User: I have a minibinder designed against dTDP-4-dehydrorhamnose 3,5-epimerase from a candidate-phylum bacterium.

Target: MDFRPTPLPGVMVIAPRRFDDARGFFMETYHAGKFAAAGLTPRFVQFNHARSVQHTLRGLHFQFPNPQAKLVRCLTGRVFDVTVDLRRGAATYGRWFGLELSADNGLELFIPEGFAHGYLVLSDTADVEYAVNSLYEPKGQLGIAWNDPDVAVAWPAAAPLLSTKDQLLPRLRDLDNPFAGWDEKAGRSGG

Starting design: SEELAEKYGVFSEKQLENLWDSIKQMPQKSEKEMKNMLRIALRNLIENSSGGNLSEEEKEKIVKAKTKILLEKWEKAKKEAKKQ

Structure prediction before any mutation:
Amino acid sequence: MDFRPTPLPGVMVIAPRRFDDARGFFMETYHAGKFAAAGLTPRFVQFNHARSVQHTLRGLHFQFPNPQAKLVRCLTGRVFDVTVDLRRGAATYGRWFGLELSADNGLELFIPEGFAHGYLVLSDTADVEYAVNSLYEPKGQLGIAWNDPDVAVAWPAAAPLLSTKDQLLPRLRDLDNPFAGWDEKAGRSGG
Amino acid sequence: SEELAEKYGVFSEKQLENLWDSIKQMPQKSEKEMKNMLRIALRNLIENSSGGNLSEEEKEKIVKAKTKILLEKWEKAKKEAKKQ
Repeated sequence: MDFRPTPLPGVMVIAPRRFDDARGFFMETYHAGKFAAAGLTPRFVQFNHARSVQHTLRGLHFQFPNPQAKLVRCLTGRVFDVTVDLRRGAATYGRWFGLELSADNGLELFIPEGFAHGYLVLSDTADVEYAVNSLYEPKGQLGIAWNDPDVAVAWPAAAPLLSTKDQLLPRLRDLDNPFAGWDEKAGRSGG
Repeated sequence: SEELAEKYGVFSEKQLENLWDSIKQMPQKSEKEMKNMLRIALRNLIENSSGGNLSEEEKEKIVKAKTKILLEKWEKAKKEAKKQ
């Protein structure tokens, strides 16, 4: 199991080892000991599965007041998976990182609390599974616009398919940002 | 800002840096697949910007030039990683 840092601090690409034989393969997609040795100690409490058709774009989502870390993998097909740093005060605030996740590459993305997450389906269909460390809360589902011109995610699609809710998400500049809680002056945010 | 994007053309230095950081993590793609991805992604960056008064011909010329530059850089990085 290989753990690769990204330019977004705390966001990790994970490459599980695949053990092939004549029957197929076996992969450890999560292992608490190996994650802890890499400095990752998530307490996953819920797993979600979504199947989507080509060009579907889901995101860019986060949950608050009970924010989530996520471990994301693609079980079938291919997606362009994106994370955006929402942590005001971080050097990477408003920056994004994108990666293709697929059944073929077996890659996973670990996303800490304080990031928005989304993906674009590239194949005819895709199955995405993600583990979270806080239970899903419908009233806490928030996000930023997929096409925010300040964030400027380079989505490889001309006309993505979005839900009505995702089409109406605010720009980052207009977000009442709950992850603005750290102050470099050693003070504490009131917000 | 819109002003900075217009001053430096349709792509800011940050936009190109973010794109590079992502594609350097995709050495598994073929050259053809990466070229097509870059063309689409760079076109979307132009269309989502308020880069203003560019003709379709100018947009296409810019996208082709930037695709070539990024693709060459990506192929070089892929070859250097293979030597390690």

How does it sit?

Advisor: The binder's second helix lies along the target strand containing Trp96, Phe97 and Gly98. Its third helix covers the target loop from Ala152 to Ala157, and the binder's connecting loop reaches target Phe80 and Glu100. All structures and binding effects here are computed, not measured.

User: Take the mutant N18F+L19V+S22A. All three binder residues meet target Trp96, Leu19 only faintly, and Ser22 hydrogen-bonds to the target's Gly98 backbone.

Advisor: It comes out behind the starting design, our reference, in the prediction. No reliable binding arrangement emerges. Alanine cannot make serine's side-chain hydrogen bond, which may matter, but the substitutions cannot be judged separately.

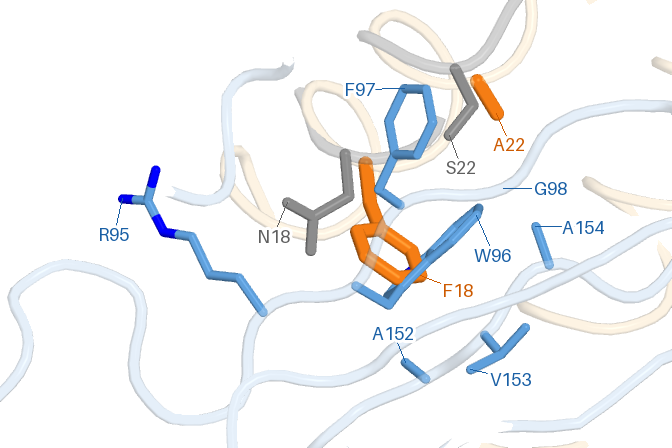
N18F and S22A overlaid on the reference pose near target Trp96 and Gly98, with old side chains gray, new ones orange and target residues blue. Throughout, dashed lines are the polar contacts of just the one model drawn; the discussion ignores those that don't recur across predictions.

User: What about K29E+L45Y? Lys29 forms a salt bridge with target Glu100, near target Arg78, and Leu45 rests on target Ala152 and Ala154.

Advisor: Predicted affinity is lower, and the placement is uncertain. Glutamate may repel Glu100, or tyrosine may be too bulky for leucine's spot.

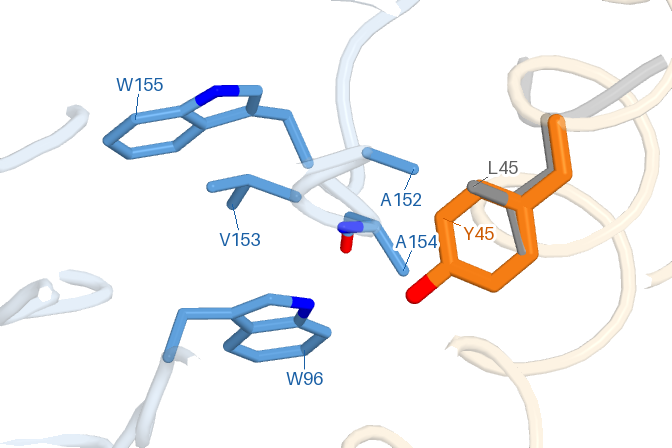
L45Y overlaid on the reference pose near target Ala152 and Ala154.

User: And K14E+E17R+K29E? Lys14 sits near the like-charged target Arg95, Glu17 grazes that arginine, and Lys29 pairs with target Glu100.

Advisor: This mutant falls behind in the prediction, without a dependable pose. Relieving one repulsion at position 14 could create others at 17 and 29.

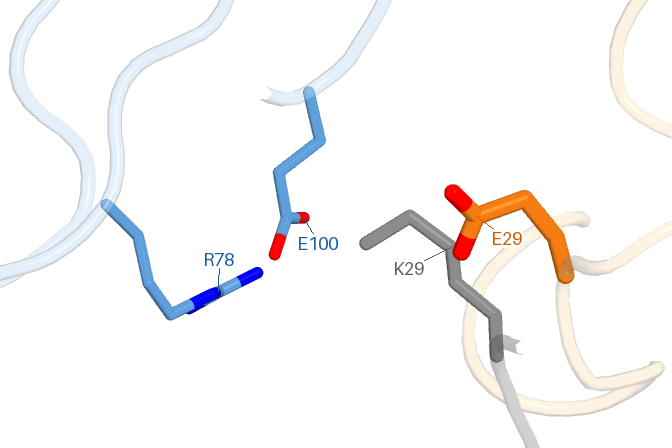
K29E with target Arg78 and Glu100.

User: How does L19R+D21R fare? Leu19 brushes target Trp96 and Ala154, while Asp21 lies against target Pro7.

Advisor: Its predicted affinity is lower, and its contacts are unresolved. Two long, positive side chains may suit these largely nonpolar neighbors poorly.

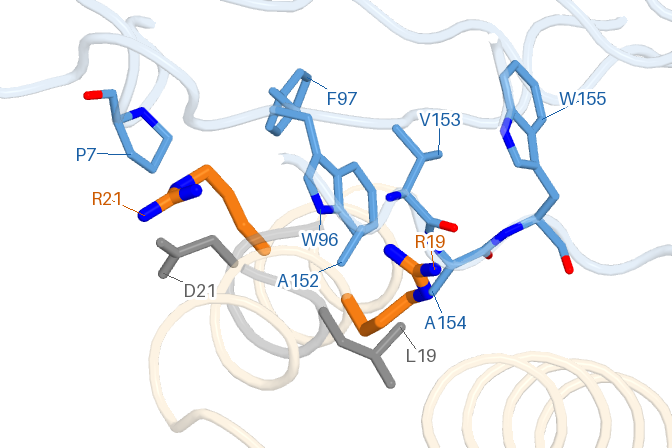
L19R and D21R overlaid on the reference pose near target Pro7 and Trp96.

User: Consider K29A+I40V+L45V. Lys29 bridges to target Glu100, Ile40 touches target Pro156 and Ala157, and Leu45 covers target Ala152 and Ala154.

Advisor: The prediction puts it behind, with no clear docking position. Every side chain shrinks, plausibly costing both the salt bridge and nonpolar contact.

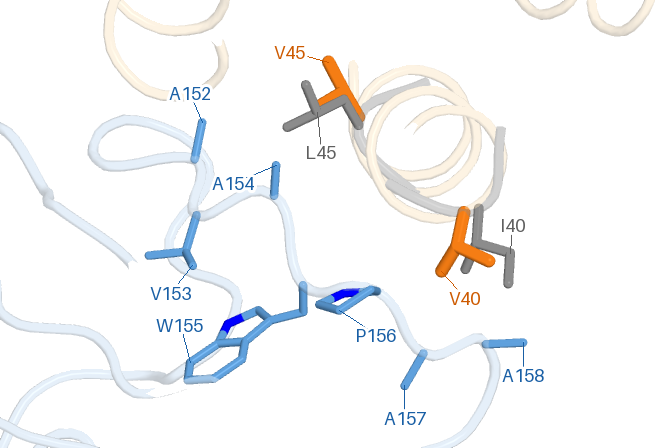
I40V and L45V overlaid on the reference pose along target Ala152 to Ala158.

User: What does Q25R do? Gln25 leans on target Phe97.

Advisor: It lowers predicted affinity and leaves the pose in doubt. Arginine can stack on aromatic rings, but its charge may be unwelcome on this nonpolar patch.

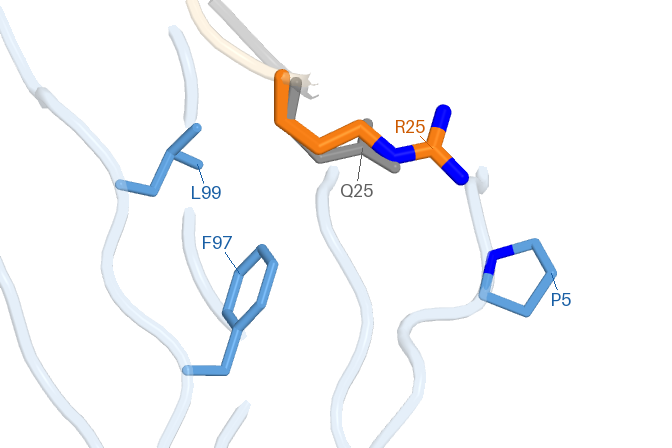
Q25R overlaid on the reference pose near target Pro5, Phe97 and Leu99.

User: And N44V? Asn44 hydrogen-bonds to the backbone of target Trp155 and Ala157.

Advisor: The mutant comes out behind in the prediction and cannot be placed reliably. Valine's side chain forms no hydrogen bonds, so the loop's backbone probably loses a partner.

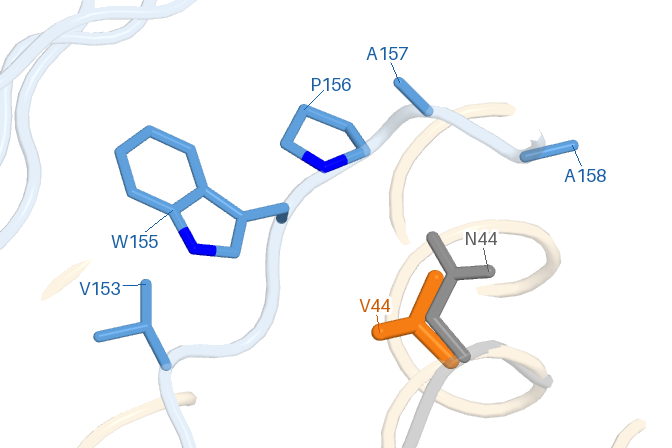
N44V overlaid on the reference pose near target Trp155 and Ala157.

User: What about K14R+N44T? Lys14 is close to target Arg95, and Asn44 makes those same backbone bonds.

Advisor: Predicted affinity is higher, so this becomes the reference. Arg14 hydrogen-bonds to the backbone of target Tyr93 and Gly94. Thr44 keeps both bonds and also nestles against target Trp155. Threonine is shaped like valine but carries a hydroxyl, which likely suits this loop. Either substitution could supply the gain.

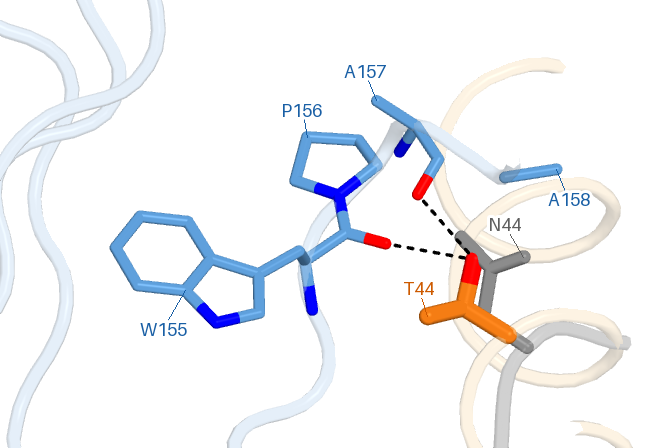
N44T with target Trp155 to Ala158.

User: From there, how about N18L+S22D? Both residues touch target Trp96, and Ser22 bonds to the target's Gly98 backbone.

Advisor: It lands far behind in the prediction, with no trustworthy pose. Leucine removes a polar group, while aspartate may bury a charge against the strand. Either could be costly.

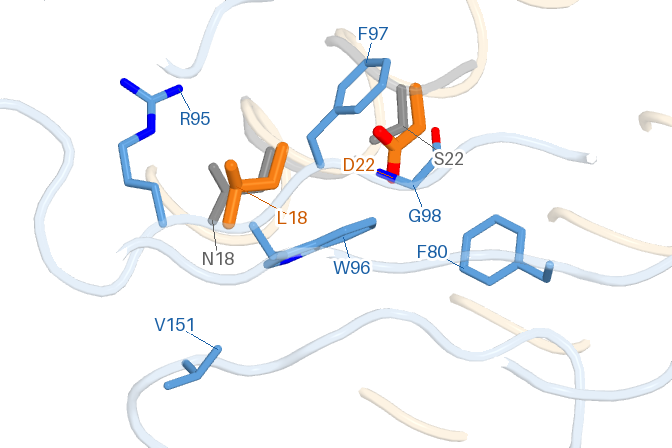
N18L and S22D overlaid on the reference pose near target Trp96 and Gly98.

User: And E17L+M26F+T44V? Glu17 skims target Arg95, Met26 contacts target Phe80 and Leu99, and Thr44 holds the target's Trp155 and Ala157 backbone.

Advisor: Predicted affinity is much lower, and the arrangement is unclear. Losing the hydroxyl at 44 is a reasonable suspect, given N44V, although the other substitutions may contribute.

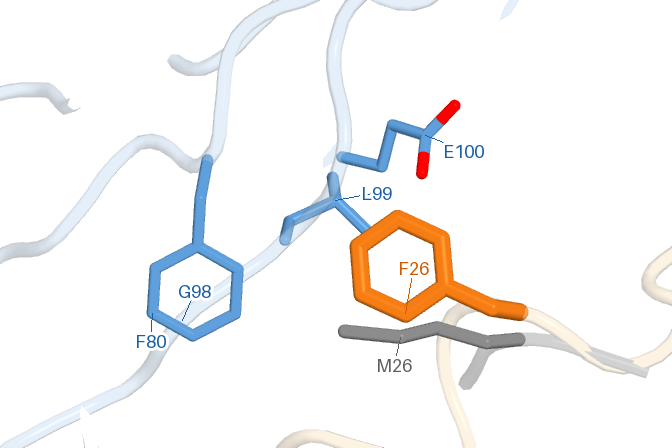
M26F overlaid on the reference pose near target Phe80 and Leu99.

User: What happens with L19I+S22A? Leu19 now rests against target Trp96, as does Ser22, with its bond to target Gly98.

Advisor: The prediction leaves it far behind, without a settled pose. These modest changes remove a hydroxyl and move a branch point, suggesting that the fit around Trp96 is exacting.

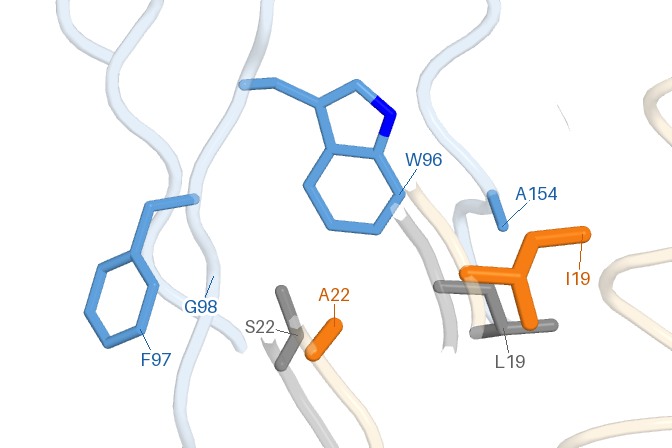
L19I and S22A with target Trp96, Phe97, Gly98 and Ala154.

User: How about I40L? Ile40 sits against target Pro156 and Ala157.

Advisor: Predicted affinity is much higher, making this the reference. Leu40 keeps only the Pro156 contact, so the contacts do not explain the gain. Leucine generally favors helices more than isoleucine does, and its shape may fit the proline better.

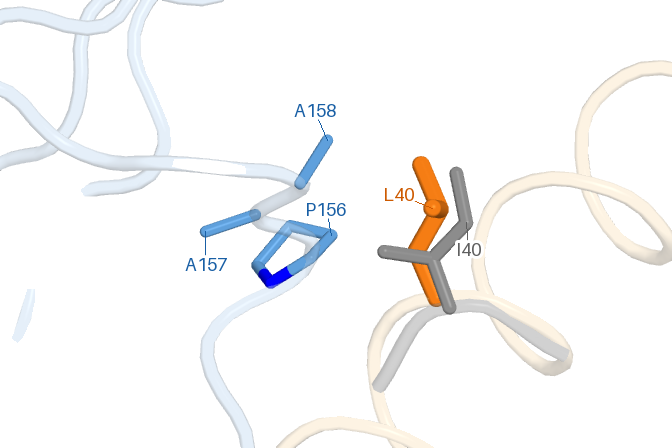
I40L with target Pro156, Ala157 and Ala158.

User: And R14S+N48R? Arg14 bonds to the backbone of target Tyr93 and Gly94, near Arg95, and Asn48 touches target Trp146 and Asn147.

Advisor: This one comes out behind in the prediction. Ser14 makes no lasting target contact. Arg48 keeps Asn147 and bonds to the target's Val153 backbone but leaves Trp146, while binder Lys29 gains contact with target Glu100. The losses apparently outweigh the additions.

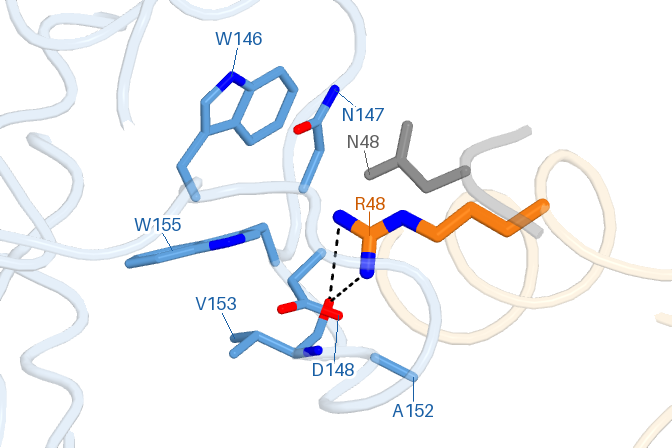
N48R with target Trp146, Asn147 and Val153.

User: What about Q15F+D21P+L40A? Gln15 touches target Ala152, Asp21 meets target Pro7 and now forms a salt bridge with target Arg95, and Leu40 covers target Pro156.

Advisor: Predicted affinity drops sharply. The binder docks differently, with Phe15 on target Pro7, Pro21 grazing target Pro9 and Ala40 against target Arg4. Proline may distort the helix, and alanine gives up most of a useful side chain.

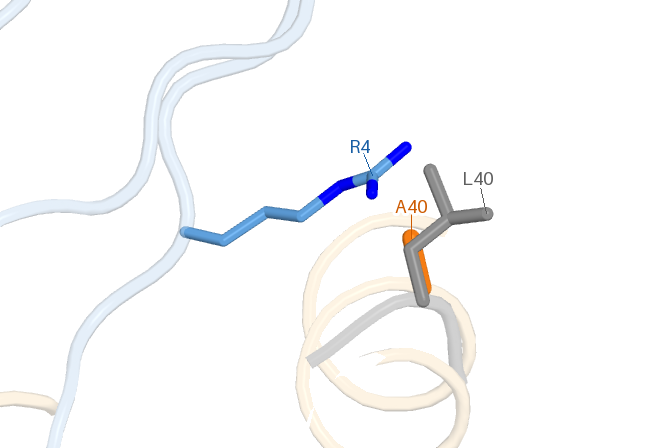
L40A near target Arg4, with the two binders superimposed.

User: How does R14A+L19V+S22D do? Arg14 bonds to target Tyr93 and Gly94, Leu19 lightly contacts target Trp96 and Ala154, and Ser22 meets target Trp96 and bonds to Gly98.

Advisor: It trails far behind in the prediction, with no reliable placement. Disturbing two backbone anchors together could be responsible.

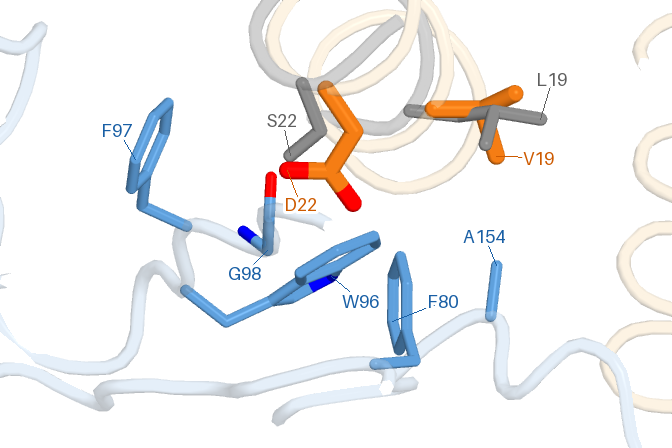
L19V and S22D overlaid on the reference pose near target Trp96 and Gly98.

User: And Q25F+M37Y+S49G? Gln25 lies on target Phe97, Met37 on target Phe80 and Pro156, and Ser49 just reaches target Pro149.

Advisor: It comes out ahead in the prediction and becomes the reference. Phe25 spreads across target Pro5, Thr6, Pro7 and Phe97. Tyr37 keeps methionine's contacts and hydrogen-bonds to the target's Ala154 backbone, while Gly49 has no steady contact. Binder Leu19 settles against target Trp96, though binder Ser22 and Met26 lose packing with target Gly98 and Leu99, respectively. The rings plausibly suit these proline and aromatic surfaces, but no substitution is isolated.

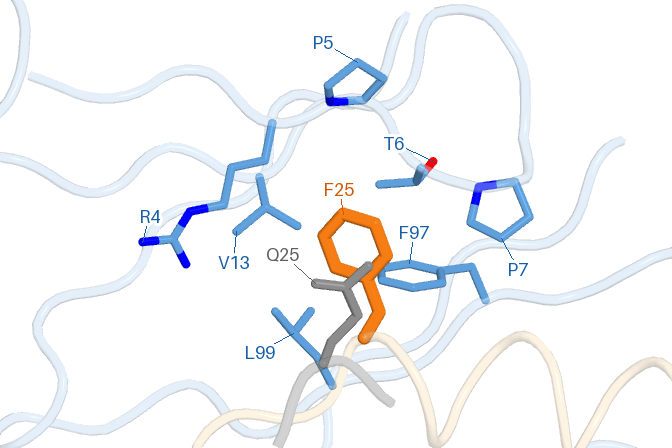
Q25F with target Pro5, Thr6, Pro7 and Phe97.

User: What does A41V do? Ala41 sits against target Ala154.

Advisor: Predicted affinity is much lower. Val41 touches both Ala154 and target Pro156, but binder Leu19, Phe25 and Met26 lose contact with target Trp96, Pro5 and Phe80, respectively. The extra bulk probably props the binder away from the surface.

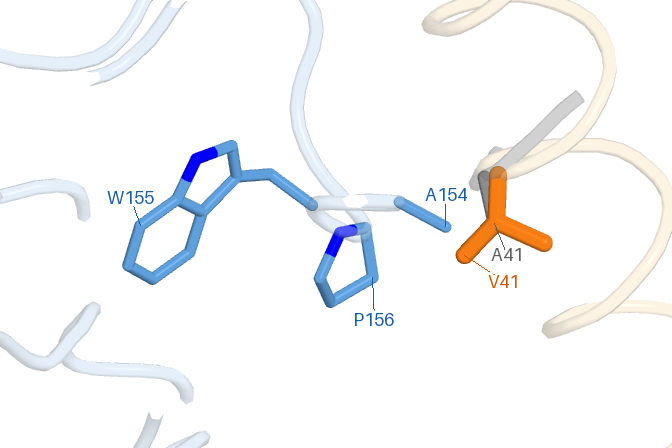
A41V with target Ala154, Trp155 and Pro156.

User: Which design is best overall?

Advisor: The one carrying K14R+Q25F+M37Y+I40L+N44T+S49G. It comes out far ahead of the start in the prediction, with a confidently modelled interface.

Final design: SEELAEKYGVFSERQLENLWDSIKFMPQKSEKEMKNYLRLALRTLIENGSGGNLSEEEKEKIVKAKTKILLEKWEKAKKEAKKQ

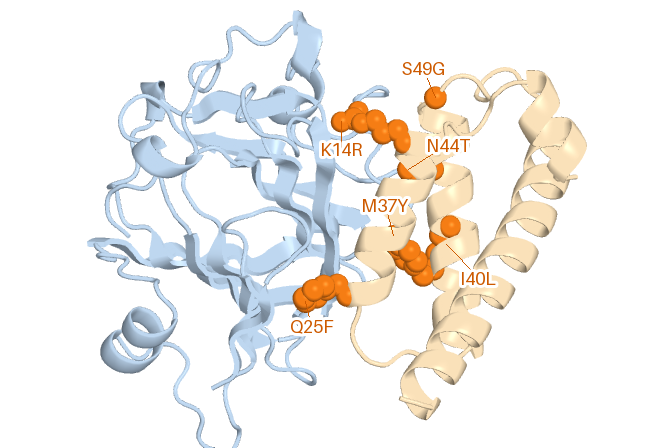
The final complex, with the target pale blue, the binder pale orange and side chains that differ from the start as orange spheres.

User: So what does this target want from a binder?

Advisor: The predictions favor close nonpolar packing combined with hydrogen bonds to the target's backbone.

Along the target loop, they favor leucine at binder position 40 against Pro156, a small alanine at 41 against Ala154, and a hydrogen-bonding side chain at 44, such as threonine, for the backbone around Trp155. Single substitutions support these preferences. Binder Tyr37 links target Phe80 to that loop, while binder Leu45 and Asn48 add packing.

Along the target strand, the favored design surrounds Trp96 with binder Asn18, Leu19 and Ser22, and covers the Phe97 patch with binder Phe25. Binder Arg14 bonds to the backbone of target Tyr93 and Asp150. Binder Glu17 and Asp21 pair with target Arg95, and binder Lys29 with target Glu100. These preferences are less certain because they rest on combined substitutions.

The predictions argue against valine at binder positions 41 and 44 and arginine at 25. More tentatively, they disfavor replacing the binder's Ser22 or Lys29, shortening its Arg14, or putting proline into its second helix.